The surface of this ANTAR domain-containing protein from Streptomyces poses a problem of mixed chemistry. Its helices expose tryptophans and aliphatic side chains among many charged ones, especially arginines, so a binder must cover nonpolar patches without stranding the charges beside them.

Target sequence: MRAENAWLRRALAGRPVIDQARGILMATAECTAEQAWYILRQTSQHANRKVREVAGEVVADATGTVPPGPVRTHLREAVRRHRAARREAS

Starting design, a 92-residue minibinder: SLSKKELKKRRKDMKKMLKLANEAADEKDPKKAYKILKKLEKIAKKYGLEPFQRLLKIAKKIIEKGEKLSFRIRMDIYIMVEWALEDLEDEE

Predicted starting complex, target first:
Amino acid sequence: MRAENAWLRRALAGRPVIDQARGILMATAECTAEQAWYILRQTSQHANRKVREVAGEVVADATGTVPPGPVRTHLREAVRRHRAARREAS
Amino acid sequence: SLSKKELKKRRKDMKKMLKLANEAADEKDPKKAYKILKKLEKIAKKYGLEPFQRLLKIAKKIIEKGEKLSFRIRMDIYIMVEWALEDLEDEE
């Protein structure tokens, strides 16, 4: 019961940064919220980082304070794949 | 109190949980999604992950009513798996 409450609280605490990152990607990559979630998961898997950590770096990158790193590289690659798929569907 | 064999099996189950969560995130067919949820529920029960078990029961009931899982529920399943894995890793 006590461990259950802490776990649930932590899961809920991680949702705001993920929602923020999805909003940033929707604007910058011109995608839907579901597509932004896919981009974050692909980046997370390729960078071997948790999706909430990838989301944190997306938010930090939007402020211009993130140094280059593997998450940024994988994010740009995932966005490129999304844009290519979008052009093909047009 | 965890043997080397039990730790290896636990890590295999953790990898399987993440794989299943990722499959569920993209699965729109309710029959296939239901099978994934049952596999996740078995692991969640084995490791006593009660909040995750509760979410999985809700998701299964939605499909049993003939409905599809919303994008938001599929996203929440993935997020809870990441926290469950962190809890299990911390116990090692």

All structures and binding outcomes here are computational predictions, not measurements. Each design makes a few swaps in the parent, the best design so far. Residues belong to the binder unless identified as the target's.

## Design 1: I79L and D87E

Both swaps lie on helix 4, the binder's main contact helix. I79 rests against target I18, while D87 touches target W7 and forms a salt bridge with target R10. Predicted binding is essentially unchanged, and the parent stays. L79 and E87 keep the same partners, as suits swaps that preserve nonpolar character and negative charge.

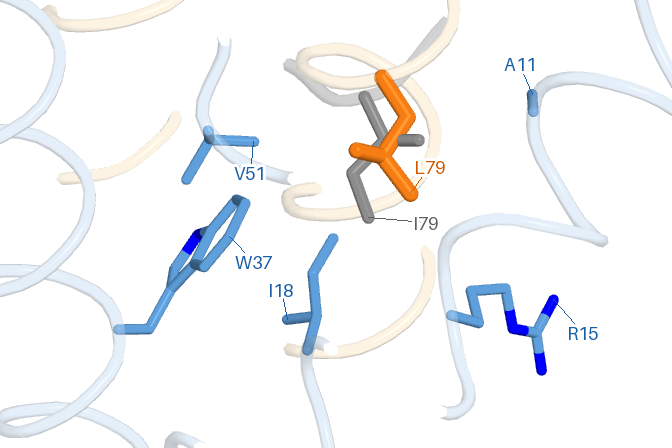
I79L near target R15, I18 and V51, with the old side chain gray, the new one orange and target residues blue. Here and below, any dashes link polar atoms that lie close in one sampled model; some don't hold up in repeat predictions, and the text doesn't count them.

## Design 2: F71M and W83F

On helix 4, F71 lies against target R22, A33, E34 and W37, and W83 against target W7, R10, A11 and R52. The design performs about as well as the parent in silico and is not adopted. M71 loses target W37 and F83 loses target W7, including a backbone hydrogen bond. Their remaining contacts apparently suffice.

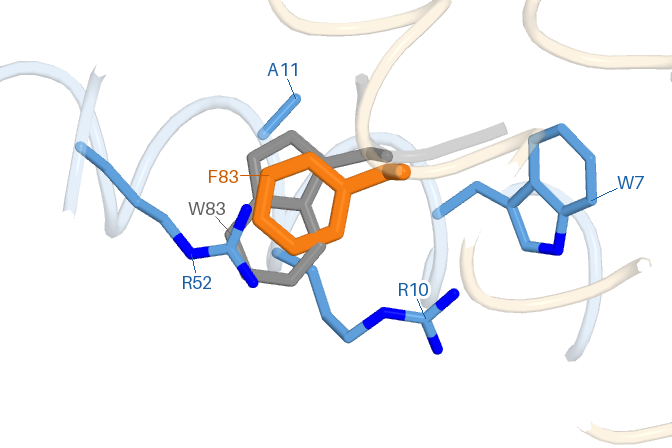
W83F beside target W7, R10, A11 and R52.

## Design 3: D26Y and M75L

D26, on helix 1, pairs with target R41, and M75, on helix 4, packs against target R22 and W37. Predicted affinity falls sharply. No reliable bound arrangement emerges, so the new contacts are unknown. Losing the charge pair or replacing flexible methionine with branched leucine could each be responsible.

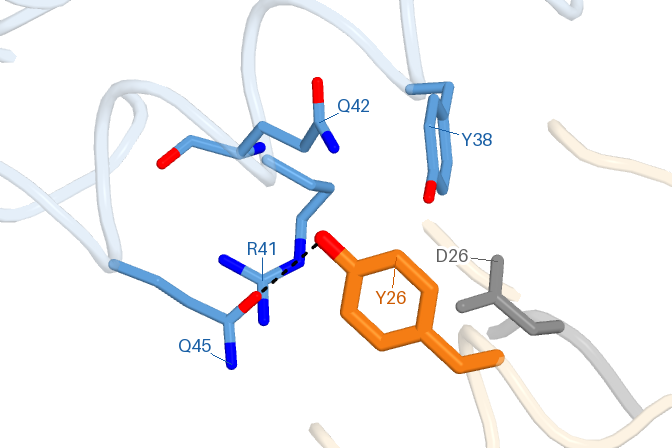
D26Y near target Y38, R41 and Q45.

## Design 4: R72P and A84S

R72 on helix 4 forms a salt bridge with target D19 but sits near the like charges of target R15 and R22. Further along, A84 touches target W7. Predicted binding holds level, and the parent remains. P72 only grazes target R15, and S84 has no consistent partner. Relief from repulsion may offset the lost contacts.

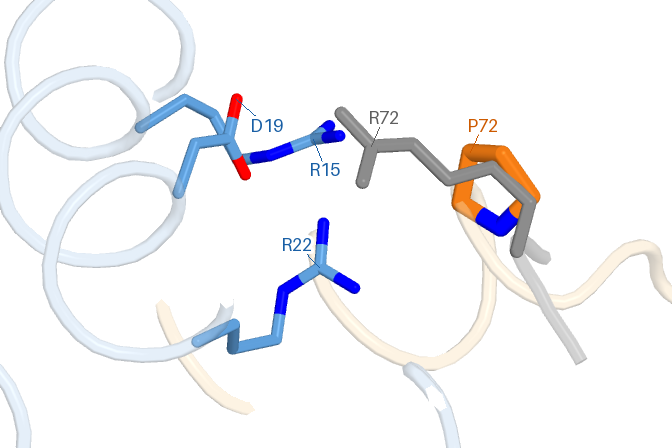
R72P near target R15, D19 and R22.

## Design 5: P51N and E82Y

P51, on helix 3, lies against target E4 and W7. E82, on helix 4, contacts target K50, hydrogen-bonds to the backbone of target V51 and pairs with target R52. This design badly underperforms in silico. The model cannot place it with confidence. Tyrosine cannot reproduce a carboxylate's interactions, which is a plausible cause, although the lost proline may also matter.

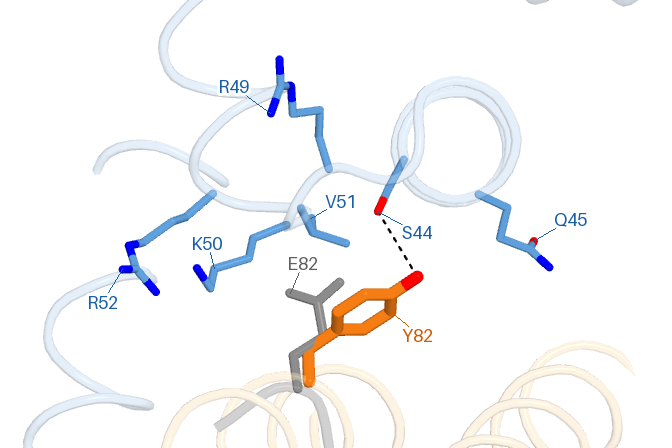
E82Y near target K50, V51 and R52.

## Design 6: K28R and L49R

Both positions are in loops, where K28 pairs with target E34 and L49 touches target W7. Predicted affinity hardly moves, so neither swap is kept. R28 preserves the salt bridge, while R49 makes no lasting contact. The leucine's contact therefore seems dispensable.

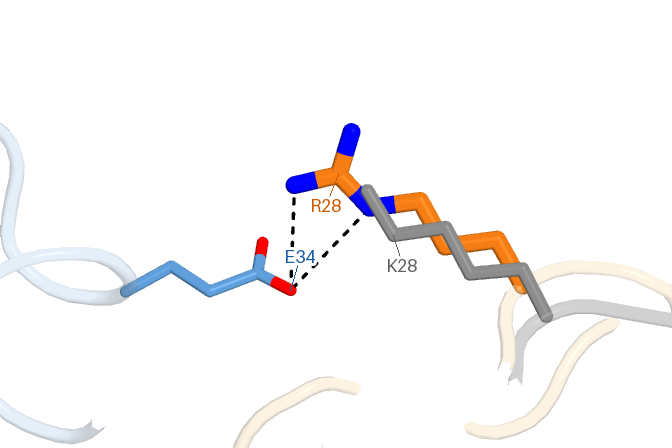
K28R beside target E34.

## Design 7: F71M, R72D and I79L

Here F71 lies against target R22, A33, E34 and W37, R72 sits among target R15, D19 and R22, and I79 touches target I18. The combination outperforms the parent in silico, and all three swaps carry forward.

M71 keeps the phenylalanine's partners, D72 forms a salt bridge with target R15, and both L79 and M75 now pack against that arginine. Turning repulsion into attraction is the likeliest explanation, since the other two swaps appeared earlier in neutral designs. R72D is never tested alone, however.

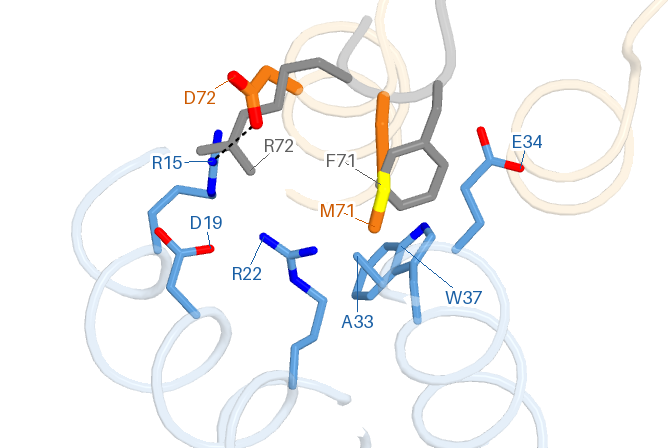
F71M and R72D among target R15, D19, R22, A33, E34 and W37.

## Design 8: M80A and D87E

In the new parent, M80 on helix 4 presses against target L8 and A11, and D87 has no steady partner. Predicted binding is stronger, making this design the parent.

A80 only brushes the target, while E87 reaches target W7 and R10. On helix 3, P51 gains target N5 and L8, and R54 hydrogen-bonds to target N5. Removing bulk may let that helix settle closer, while the longer acid restores a salt bridge. Their contributions cannot be separated.

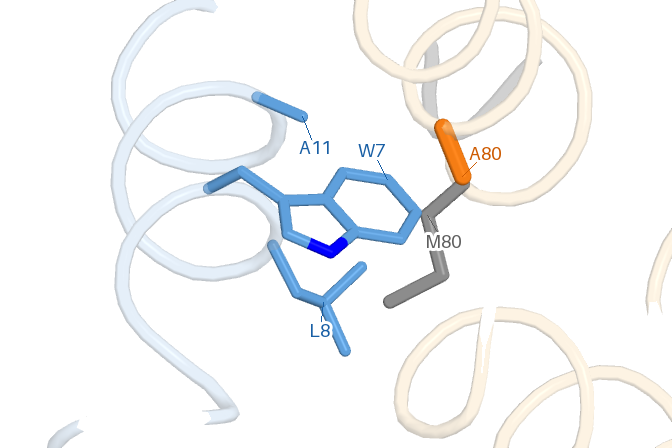
M80A near target W7, L8 and A11.

## Design 9: K28R and E82F

K28 now barely reaches target E34, whereas E82 still engages target K50, V51 and R52. Predicted affinity drops steeply. R28 forms a salt bridge with target E34, but F82 makes no stable contact, and N22 loses its hydrogen bond to target R41. Since K28R was tolerated in design 6, the likely cause is the missing carboxylate at 82, in agreement with design 5.

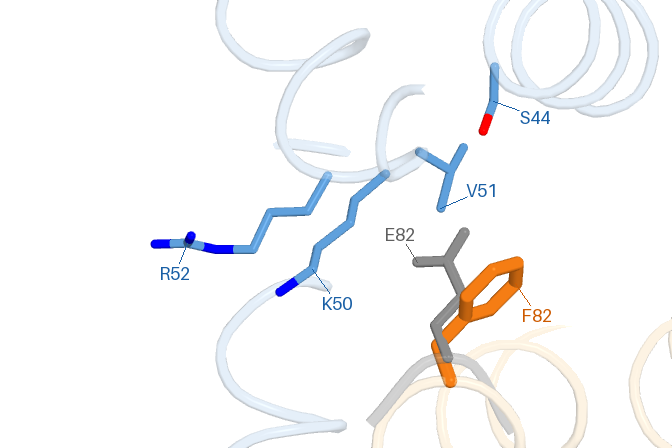
E82F near target K50, V51 and R52.

## Design 10: R54Q, M75A and E87M

R54 hydrogen-bonds to target N5, M75 spans target R15, R22 and W37, and E87 contacts target W7 and R10. Predicted binding is much weaker. Q54 disengages, A75 retains only target W37, and M87 touches target W7 without a salt bridge. Alanine is probably too short to cover the arginines' aliphatic stems, though any of these losses could contribute.

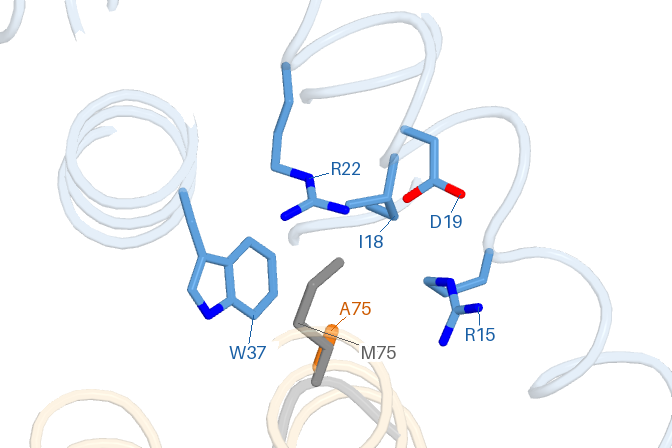
M75A near target R15, R22 and W37.

## Design 11: N22D, F52L and E87V

N22 on helix 1 hydrogen-bonds to target R41 and Q45. F52 on helix 3 and E87 both touch target W7, and E87 also pairs with target R10. The design roughly ties the parent in silico and is set aside. D22 forms a salt bridge with target R41 and still bonds to target Q45. L52 scarcely meets target W7, while V87 packs against it. Either the salt bridge at 87 is expendable or the new one compensates.

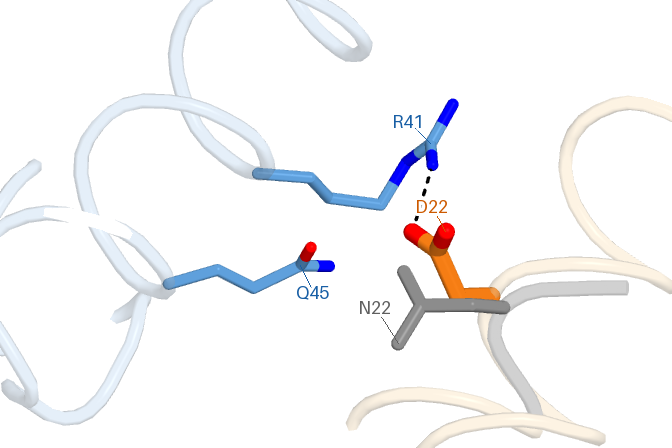
N22D beside target R41 and Q45.

## Design 12: D72E and V81A

D72 holds target R15 through a salt bridge, packing and a backbone hydrogen bond. V81, also on helix 4, has no regular contact. Predicted affinity is about the same, and the parent stands. E72 keeps only the packing, and A81 remains uninvolved. A new pair between E89 and target K50 may compensate, or avoiding positive charge at 72 may matter more than the salt bridge itself.

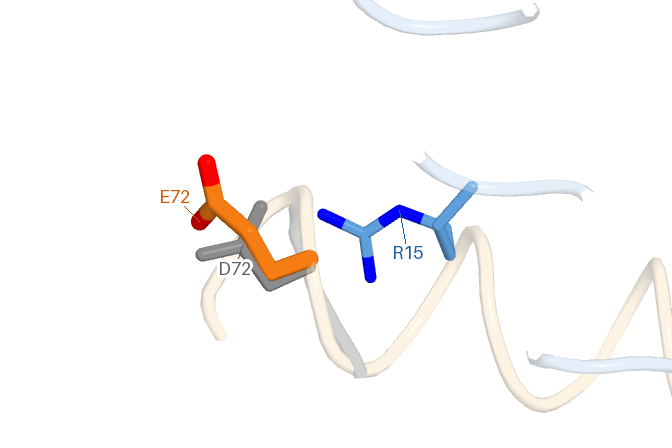
D72E beside target R15.

## Design 13: M71F and D76E

M71 contacts target R22, A33, E34 and W37, while D76 on helix 4 touches target L12 and pairs with target R15. The design underperforms in silico. F71 misses target A33, E76 makes only glancing contact with target R15, and L79 also loses that arginine. Because either residue at 71 was tolerated earlier, the longer acid is the likelier problem: it has the same charge but apparently fits less well.

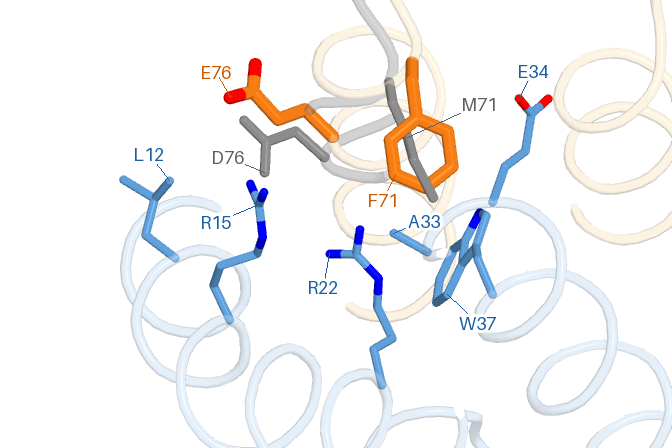
M71F and D76E with target L12, R15, R22, A33, E34 and W37.

## Design 14: R74L and L79D

On helix 4, R74 lightly touches target E34, and L79 packs against target R15 and I18. Predicted binding weakens greatly. L74 has no steady partner, and D79 abandons its packing to pair with target R52. Helix 3 loses contacts too. A charge in this nonpolar site probably costs more than the new salt bridge returns, although R74L may share the blame.

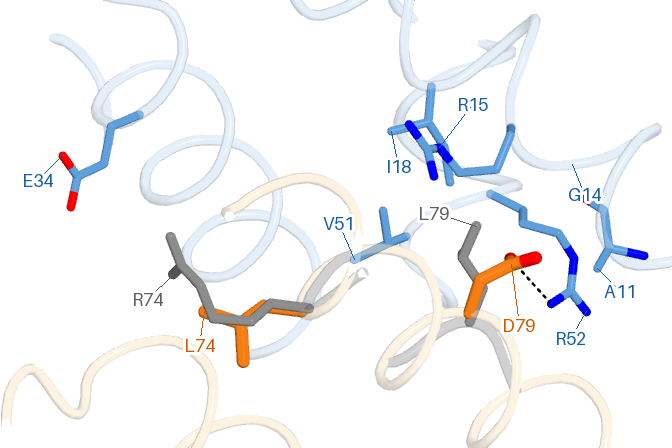
L79D and R74L with target R15, I18, E34 and R52.

## Design 15: A80E and E87D

A80 skims target W7, L8 and A11, and E87 contacts target W7 and R10. Predicted affinity falls. E80 packs against target W7, while D87 keeps its salt bridge but loses the tryptophan. P51 and F52 also shed contacts. This roughly reverses design 8, consistent with a larger residue at 80 holding helix 3 away, though the shorter acid may contribute.

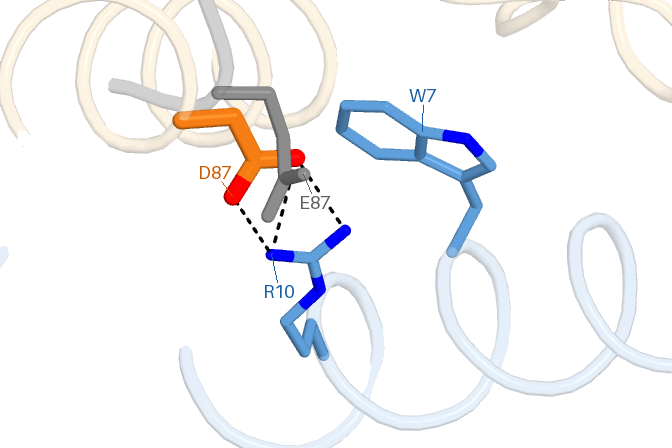
E87D beside target W7 and R10.

## Design 16: D26L, P51F and L79M

D26 pairs with target R41, P51 nestles against target E4, N5, W7 and L8, and L79 touches target R15 and I18. The design underperforms the parent by a wide margin in silico. L26 trades the salt bridge for contact with target Y38, and F51 shifts to target W7 and A11. M79 keeps its partners and adds target G14. The lost charge and the bulky ring are the likelier causes, echoing designs 3 and 5, but neither is isolated.

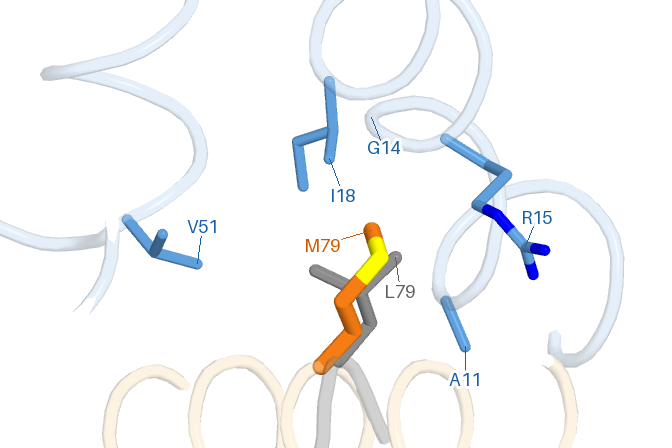
L79M near target G14, R15 and I18.

## Design 17: R10M and W83F

The binder's own R10, on helix 1, has no steady target contact. W83 lies against target W7, R10, A11 and R52. Predicted binding is stronger, and both swaps are kept.

M10 stays out of the interface, and F83 retains all but target R52. L55 gains target L8, L79 gains target L12, and E87 hydrogen-bonds to target W7. The smaller ring may permit closer packing. Yet W83F appeared in the neutral design 2, so the gain may depend on the intervening swaps or on R10M, whose role the contacts do not explain.

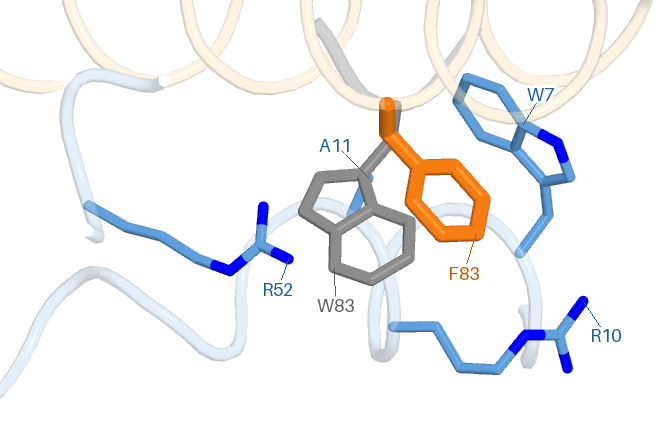
W83F in the later parent, beside target W7, R10, A11 and R52.

## What the target asks of a binder

Design 17 is the best overall, with a confidently modelled interface and much stronger predicted binding than the start. It carries R10M, F71M, R72D, I79L, M80A, W83F and D87E.

Final sequence: SLSKKELKKMRKDMKKMLKLANEAADEKDPKKAYKILKKLEKIAKKYGLEPFQRLLKIAKKIIEKGEKLSMDIRMDIYLAVEFALEELEDEE

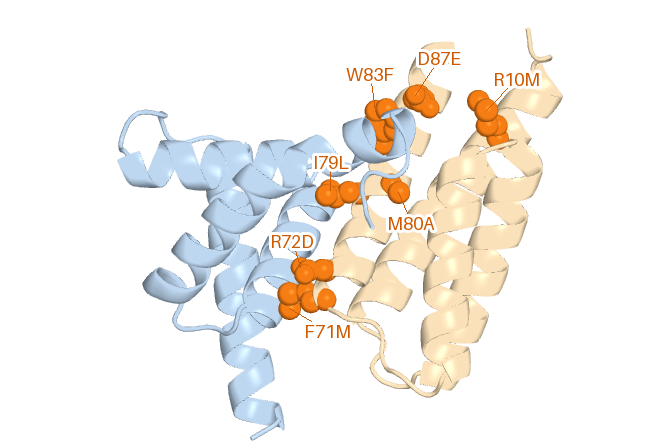
The final complex, with the target pale blue, the binder pale orange and side chains that differ from the start as orange spheres.

The predictions favor a nonpolar stripe along helix 4. M71, M75, Y78 and L79 cover target I18, W37 and the neighboring arginine stems. F83, a small residue at 80, and P51 and F52 on helix 3 surround target W7.

Around this stripe, they favor acids facing the target's basic side chains: D72 and D76 at target R15, D26 at target R41, and E86 at target R52. E82, bonded to the backbone of target V51, appears especially worth keeping, while positions 28, 49 and 87 tolerate more variation.

The predictions argue against an aromatic at 82, a charge at 79, a positive charge at 72, a longer acid at 76 and bulk at 80. Every design replacing D26, P51 or M75 is also predicted to bind much more weakly. Because the swaps come in groups, these preferences remain inferences.